The target is a glyoxalase/bleomycin resistance protein/dioxygenase superfamily protein from Bacillota: MENQIGFEGFIQIAIVVDDIGKAAETWANLFGVPVPEIRVQLPSHNPDLTYRGQPAYYGLKLAVIRAGGFVIELHEPDERPSTFREFLDKHGNGVHHLGFQVGERRDAVVGELEKMGYAMRTIGYYPGSSWTIVDSEDDLGVNLNIKPRA

The starting binder is a 124-residue nanobody: QVKLEESGGGSVQTGGSLRLTCAASGRTFGIAMMGWFRQAPGKEREFVSGIGWDGITTGYADSVKGRFTISRDNAKNTVDLQMNSLKPEDTAIYYCAATHWEFNTWKEENFDYWGQGTQVTVSS

Predicted starting complex, target first:
């Protein structure tokens, strides 16, 4: 069915932490990989990014660890409203979402999830792709990130 | 996309000065780091200088410290490289680079957008 997500598109586990420096070092040491460099998104008035239907304005630290066929993304949000800050305030450190590439089926997949009653907590567009956080944690125990491409 | 266009290159004698300018256009909101790299014939591209969004956080290759000064104008979306006391070894194609991410390092791989380059030639 064209609007199903499909496990073959799985690409990421995204984790929110309160101290990305400590988390990145610990992850790297446990798995014997290089400590990833932390990159920082500064707050900006990005017209292509929404959080709960409103324009988003927040800062974020990100580190990426390659884990074979998928990535571990570590996120440390700043104090401003965002899907990641909301999660950290509600749950503490934890798995925020699982990410899936669905190719050209992105609109159909998201549309079906909306018909099922899931809100799109955050939508971000960027050249050649997008990310869409499906607000599913209460039902599924985790949110979903639906992308056309990585 | 971000488009980067370099200008100000040319030929000068040893000891001369040039000012390079890079103008960013397109999707410029949230550009964090900008910088300059250079590539001499037969060599790998190397870092020259970089500058963060605050206009204060800067980096310089050891070979250019004290001679080159980087600055940026966020209202114009430009970054400038003032090159003084030029030497023949500064001869290269100079590339402007930019990224939406702030990193602690100026590694080439950290930059997402690149200009087409401008030639700087320093003659004896």
């Amino acid at each position: 069915m064209e609007n199903q997500i499909g496990f073959e598109g799985f690409i990421q586990i995204a984790i929110v932490v309160d101290d990305i420096g400590k988390a990145a070092e610990t992850w790297a040491n446990l798995f014997g990989v290089p400590v990833p460099e932390i990159r920082v998104q500064l707050p900006s008035h990005n017209p292509d990014l929404t959080y709960r239907g409103q324009p988003a304005y927040y800062g974020l630290k990100l580190a990426v660890i390659r884990a074979g066929g998928f990535v571990i993304e570590l996120h440390e949000p700043d104090e401003r409203p965002s899907t990641f800050r909301e999660f950290l305030d509600k749950h503490g450190n934890g798995v925020h979402h699982l990410g899936f590439q669905v190719g050209e089926r992105r609109d159909a997949v998201v549309g079906e999830l909306e018909k099922m009653g899931y809100a799109m907590r955050t939508i971000g567009y960027y050249p050649g792709s997008s990310w869409t956080i499906v607000d599913s944690e209460d039902d599924l125990g985790v949110n979903l990130n639906i992308k056309p491409r990585a | 996309q971000v488009k980067l266009e370099e200008s100000g290159g040319g030929s000068v004698q040893t000891g001369g000065s040039l000012r390079l300018t890079c103008a960013a256009s397109g999707r410029t909101f949230g550009i964090a780091m900008m910088g300059w790299f250079r590539q001499a014939p037969g060599k790998e591209r190397e870092f020259v200088s970089g500058i963060g969004w605050d206009g204060i956080t800067t980096g310089y290759a050891d070979s250019v410290k004290g001679r080159f000064t980087i600055s940026r104008d966020n209202a114009k979306n430009t970054v400038d490289l003032q090159m003084n006391s030029l030497k023949p070894e500064d001869t290269a194609i100079y590339y402007c680079a930019a990224t939406h991410w702030e990193f602690n390092t100026w590694k080439e791989e950290n930059f997402d957008y690149w200009g087409q380059g401008t030639q700087v030639t320093v003659s004896s």

Residues are numbered sequentially along each chain, without an antibody numbering scheme. The site centers on the target's stretch from Glu37 to Asp48, in which Arg39, Val40 and Gln41 form a strand between loops. The target's Leu62 and a patch around its Pro127 also take part.

The binder's CDR3 lies along the strand. Its Trp101 covers the target's Arg39, Val40, Gln41 and Leu62, and its Glu102 through Thr105 meet the target between Glu37 and Leu42. From CDR2, Trp53 rests against the target's Leu42. In CDR1, Phe29 lies on the target's Asn46 and Pro47, while Arg27 forms a salt bridge with the target's Asp48 and joins the binder's Gln1 in touching Pro127.

However plausible, the structures and binding effects described here are computed, and none is measured. Each round makes its replacements in the running best, initially the starting binder, and is compared with it.

Scoring T105K predicts much poorer binding to the target. The binder's Thr105, in CDR3, nestles against the target's Glu37 and hydrogen-bonds to it through both backbone and side chain. Lysine might seem a natural partner for glutamate, yet the variant has no dependable binding mode. The likely lesson is that a long, flexible cation cannot stand in for a short, well-placed hydroxyl.

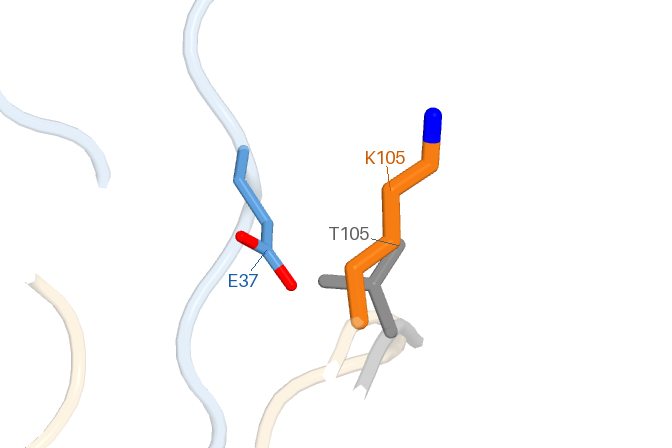
T105K beside the target's Glu37, with the old side chain gray, the new one orange and target residues blue. Each close-up shows one of several predicted models, with close polar atoms joined by dashes; a bond that most other predictions lack is treated as absent in the text.

Probably, F29K/N104P leaves the binder holding the target far less tightly, by the model's prediction. The binder's Phe29 loses the ring that lay on the target's Asn46 and Pro47. Its Asn104 makes a backbone hydrogen bond to the target's Glu37, which proline, lacking an amide hydrogen, could not donate. No convincing complex emerges, and either replacement could be responsible.

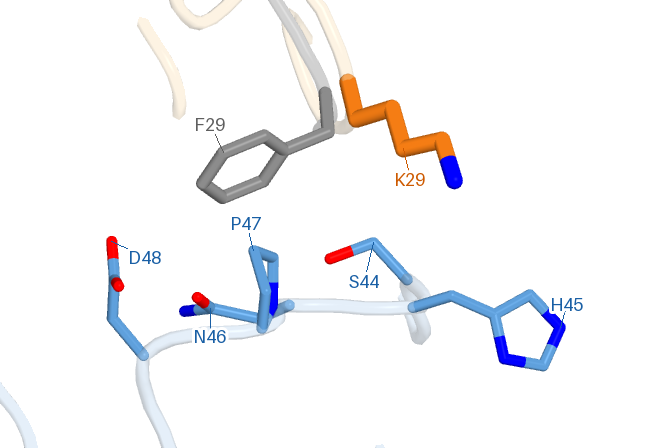
F29K laid onto the earlier design's pose, with the target's Ser44 through Asp48.

Modeling suggests that, upon F103D/N104R, the binder loses much of its affinity. Its Phe103 spreads across the target's Glu37 and Arg39. Aspartate could in principle pair with the arginine, but it removes that broad surface and brings negative charge near the glutamate. Arginine at 104 adds bulk next door. The variant's placement is too uncertain to show which matters more.

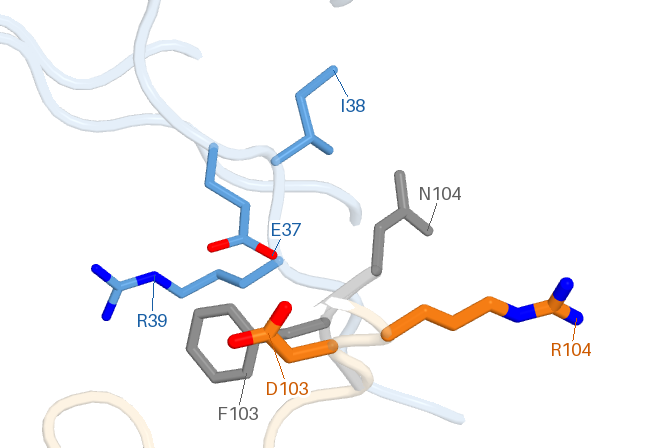
F103D/N104R laid onto the earlier design's pose, with the target's Glu37, Ile38 and Arg39.

In the F29A variant, the binder's predicted hold on the target is far weaker. This round isolates CDR1 position 29, and trimming the ring to a methyl group is enough to leave the binder without a settled position. Aromatic faces stack well against proline, so the contact with the target's Pro47 and neighboring Asn46 is plausibly an anchor.

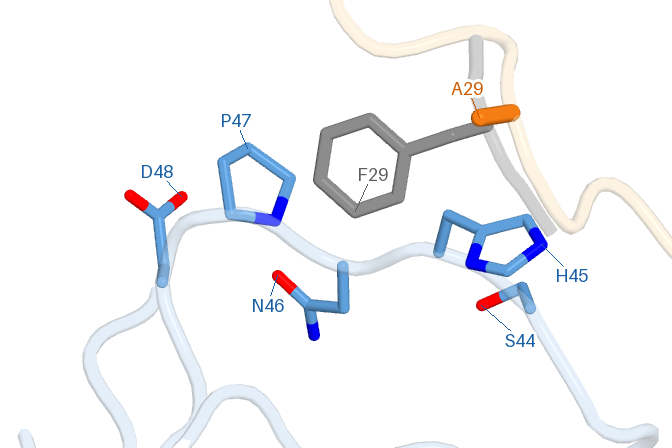
F29A laid onto the earlier design's pose, with the target's Ser44 through Asp48.

Variant E102Y, scored against the target, shows a large loss in predicted affinity. The binder's Glu102 touches the target's Leu42 and makes a backbone-to-backbone hydrogen bond with its Val40. Tyrosine has the same backbone atoms, but the model finds no reliable fit. The ring may crowd the strand, or the glutamate may help shape CDR3.

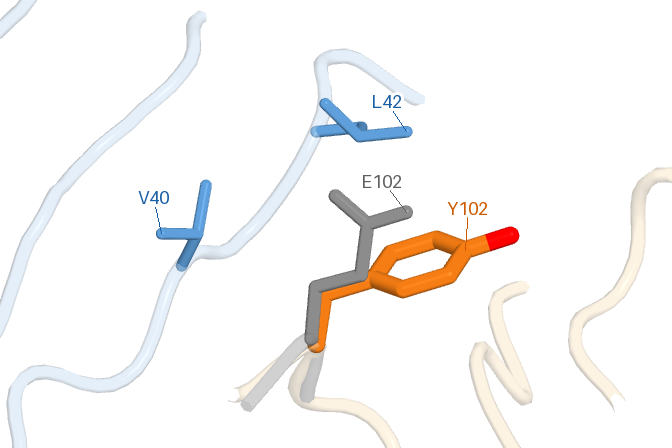
E102Y beside the target's Val40 and Leu42.

Scoring F29S/E102Y points to far poorer predicted binding. The tyrosine at 102 is now joined by a small polar residue in place of the binder's ring on the target's Asn46 and Pro47. The complex is again unresolved. Because E102Y is so costly alone, this pair says little about serine.

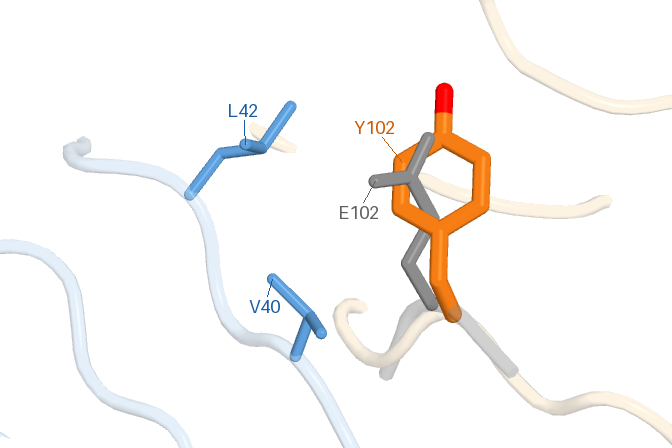
E102Y, from the F29S/E102Y variant, beside the target's Val40 and Leu42.

With F29G/T105L, the binder is expected to bind much less tightly. Glycine leaves no side chain to meet the target's Asn46 and Pro47, and leucine has no hydroxyl to offer its Glu37. Contacts at both ends of the site are thus altered, and with no trustworthy arrangement to inspect, their shares cannot be separated. The starting binder remains the running best.

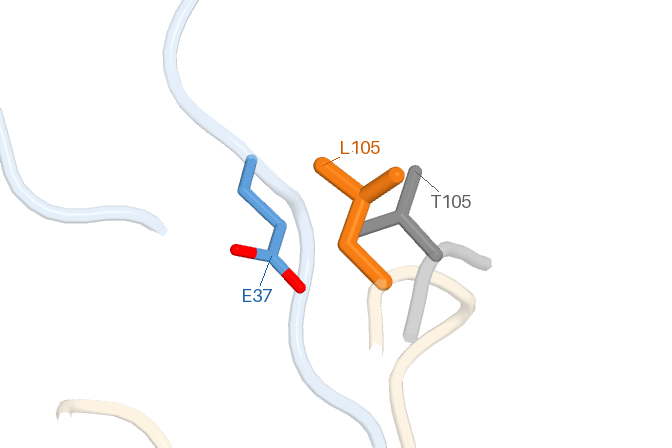
T105L, from the F29G/T105L variant, beside the target's Glu37.

Modeling suggests that, upon G30T/F103Y, the binder gains affinity. Its Tyr103 keeps the ring's contact with the target's Glu37 and Arg39 and adds a hydrogen bond to Arg39. In CDR1, Thr30 only grazes the target's Ser44 in this model, as glycine did. Adding a polar contact while preserving the aromatic surface is an attractive explanation, though neither replacement is tested alone. Both are carried forward in the new running best.

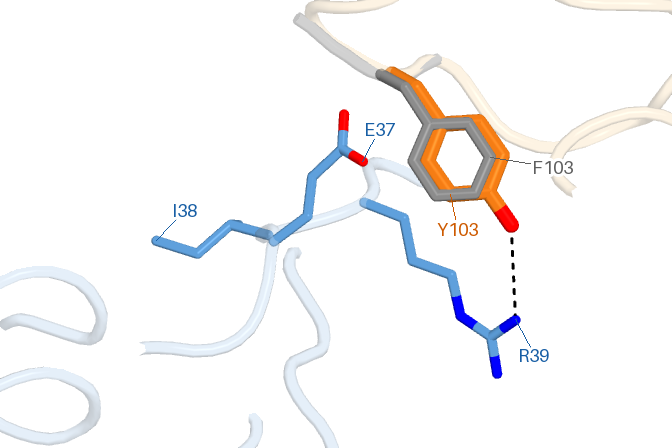
F103Y, from the G30T/F103Y variant, beside the target's Glu37, Ile38 and Arg39.

In the F29L/E102L variant, the computed hold on the target is far weaker. Leucine keeps the binder's position 29 hydrophobic, but offers no flat face to the target's Asn46 and Pro47. At 102 it puts a branched, nonpolar group on the residue whose backbone pairs with the target's Val40. No clear binding mode survives, and the loss cannot be assigned to one leucine.

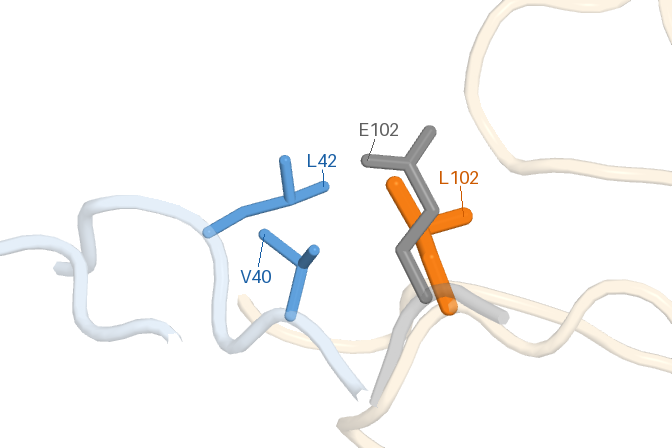
E102L, from the F29L/E102L variant, beside the target's Val40 and Leu42.

Variant F29Q, scored against the target, suffers a large predicted loss in affinity. Glutamine has more reach than alanine and could in principle hydrogen-bond to the target's Asn46, yet the model cannot place the binder with any certainty. Length and polarity appear to be no substitute for the ring against the target's Pro47.

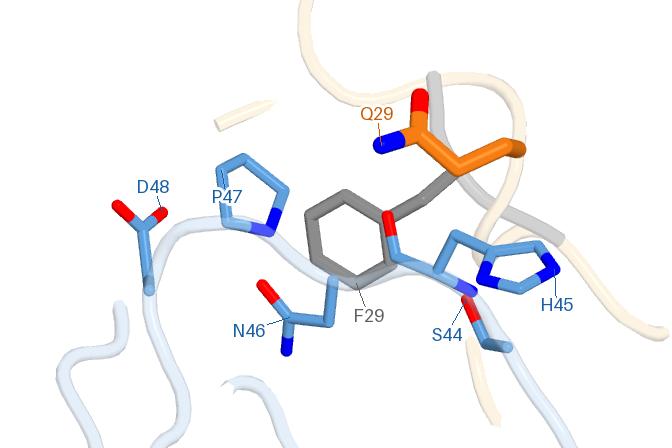
F29Q laid onto the earlier design's pose, with the target's Ser44 through Asp48.

Scoring G52K predicts much better binding. Neither glycine nor lysine at this CDR2 position makes a lasting contact with the target. The new interaction appears in CDR1, where the binder's Arg27 gains a hydrogen bond to the backbone of the target's Tyr125. Lysine may restrict or reposition the binding loops, but the contacts do not reveal how. G52K joins G30T/F103Y in the running best.

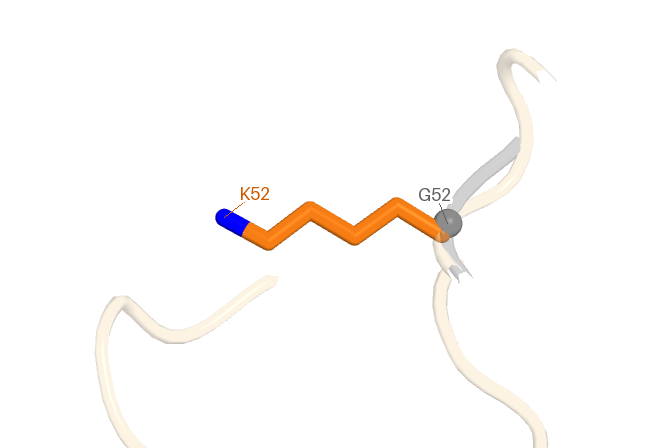
G52K, with no target residue close enough to be drawn.

F29S probably leaves the binder much less tightly bound, according to the model. The binder's Ser29 gives up the contact with the target's Asn46 and Pro47, merely brushing Ser44 and His45. Its neighbors change too: the binder's Thr30, which in the running best leans on the target's Leu42, trades it for Asn46, and Arg27 loses its contact with the target's Pro127. The ring therefore seems to hold much of CDR1 in register.

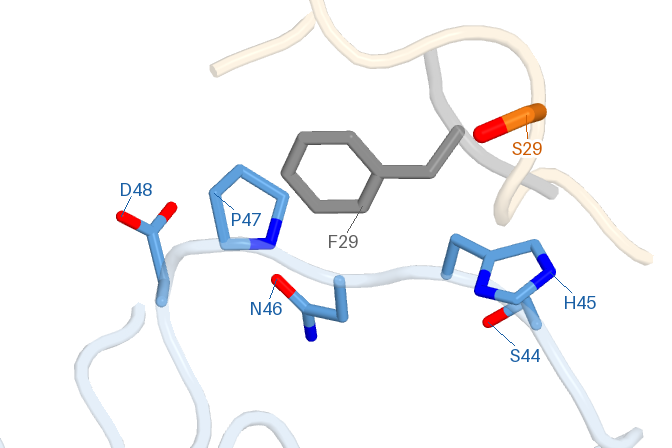
F29S beside the target's Ser44 through Asp48.

Modeling suggests that, upon E102W/N110R, the binder's affinity falls sharply. Tryptophan puts a large ring where the binder's backbone pairs with the target's Val40. The binder's Asn110, further along CDR3, hardly reaches the target's Glu37, and no salt bridge can be credited to arginine because the complex is poorly defined. The result echoes E102Y, although N110R may contribute.

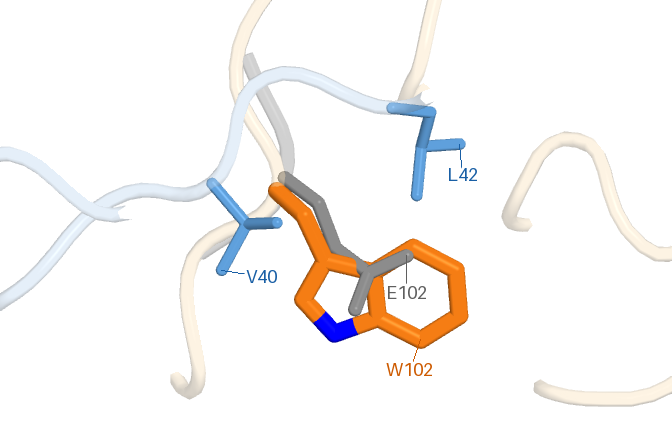
E102W, from the E102W/N110R variant laid onto the earlier design's pose, with the target's Val40 and Leu42.

In the E102S variant, the binder's predicted hold is weaker. Serine preserves the backbone hydrogen bond to the target's Val40. Elsewhere, however, the binder's Arg27 loses its bond to the target's Tyr125 and its contact with Pro127, which the binder's Tyr113 now touches. Since even a small residue carries a cost, crowding cannot be the whole story at 102. Glutamate may help organize the binder's loops.

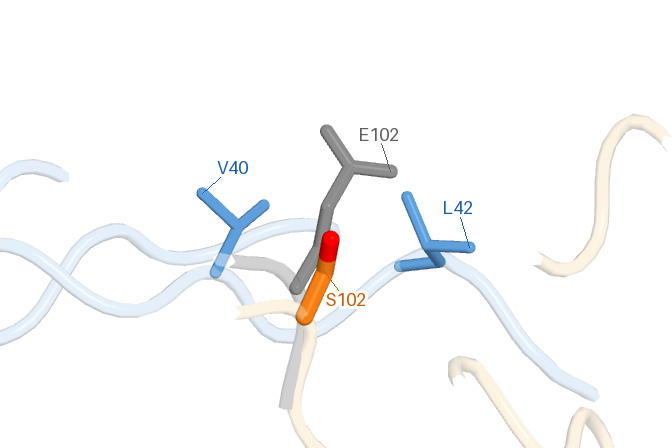
E102S beside the target's Val40 and Leu42.

Variant W53T, scored against the target, gives a loss in predicted affinity. Threonine at this CDR2 position still touches the target's Leu42, but the binder's Thr30 no longer does. The broad indole probably covers the leucine more fully and supports a small cluster around it.

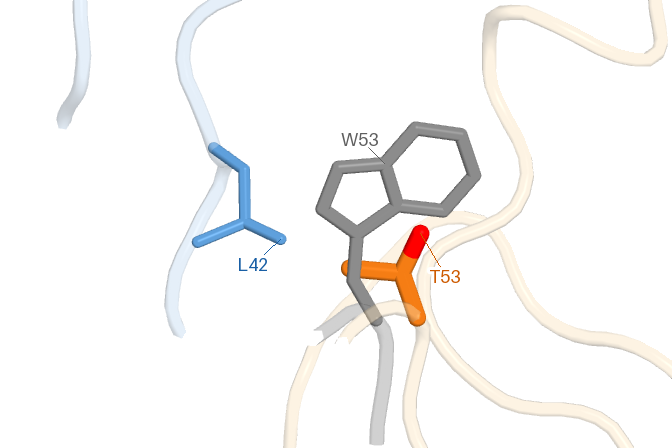
W53T beside the target's Leu42.

Scoring Y103K predicts far poorer binding. The binder's Tyr103 lies across the target's Glu37 and Arg39 and hydrogen-bonds to the latter, whereas the lysine variant finds no well-defined seat. Lysine could attract the glutamate, but it faces the arginine's like charge and lacks a flat surface. A neutral ring seems better suited to spanning these opposite charges.

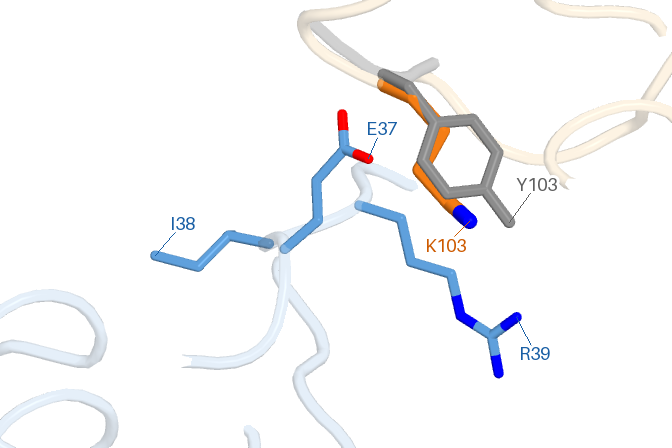
Y103K laid onto the earlier design's pose, with the target's Glu37, Ile38 and Arg39.

The best design overall carries G30T/G52K/F103Y and is predicted to bind far better than the starting binder: QVKLEESGGGSVQTGGSLRLTCAASGRTFTIAMMGWFRQAPGKEREFVSGIKWDGITTGYADSVKGRFTISRDNAKNTVDLQMNSLKPEDTAIYYCAATHWEYNTWKEENFDYWGQGTQVTVSS

Its interface is modeled with confidence. Here the binder's Thr30 sits against the target's Leu42 and Ser44 and hydrogen-bonds to the serine, while its Arg27 also lies along the target's Tyr126.

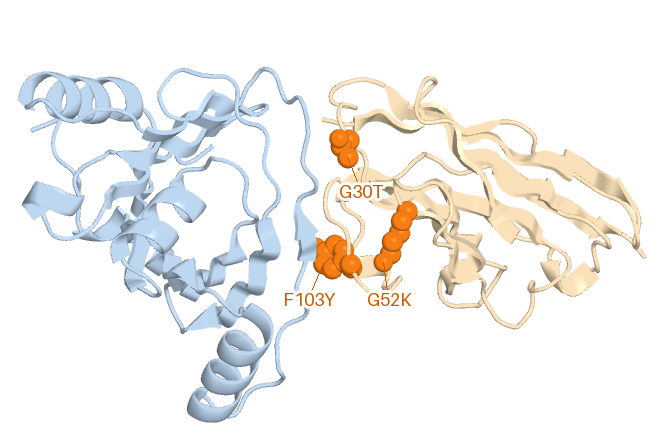
The whole final complex, with the target pale blue, the binder pale orange and the side chains that differ from the start as orange spheres.

The predictions favor a binder that meets this target with aromatic surfaces and precisely placed hydrogen bonds. The binder's position 29 calls for phenylalanine against the target's Asn46 and Pro47, and position 53 for tryptophan against Leu42. Position 103 suits a ring across the target's Glu37 and Arg39, with tyrosine adding a hydrogen bond. Along the same stretch, the models prefer glutamate at 102, its backbone paired with the target's Val40, and threonine's short hydroxyl at 105, bonded to Glu37. Lysine at 52 is strongly favored without any steady target contact, and threonine at 30 is supported only together with Tyr103.

The binder's Trp101 on the strand, Arg27 between the target's Asp48 and Tyr125, and Gln1 on Pro127 also carry the modeled interface, though none is varied, and Asn104 is never changed alone. The predictions argue against small or polar residues at 29, a smaller side chain at 53, exchanging Glu102 for either a bulky ring or serine, and placing lysine at 103 or 105 simply because the target's Glu37 is nearby.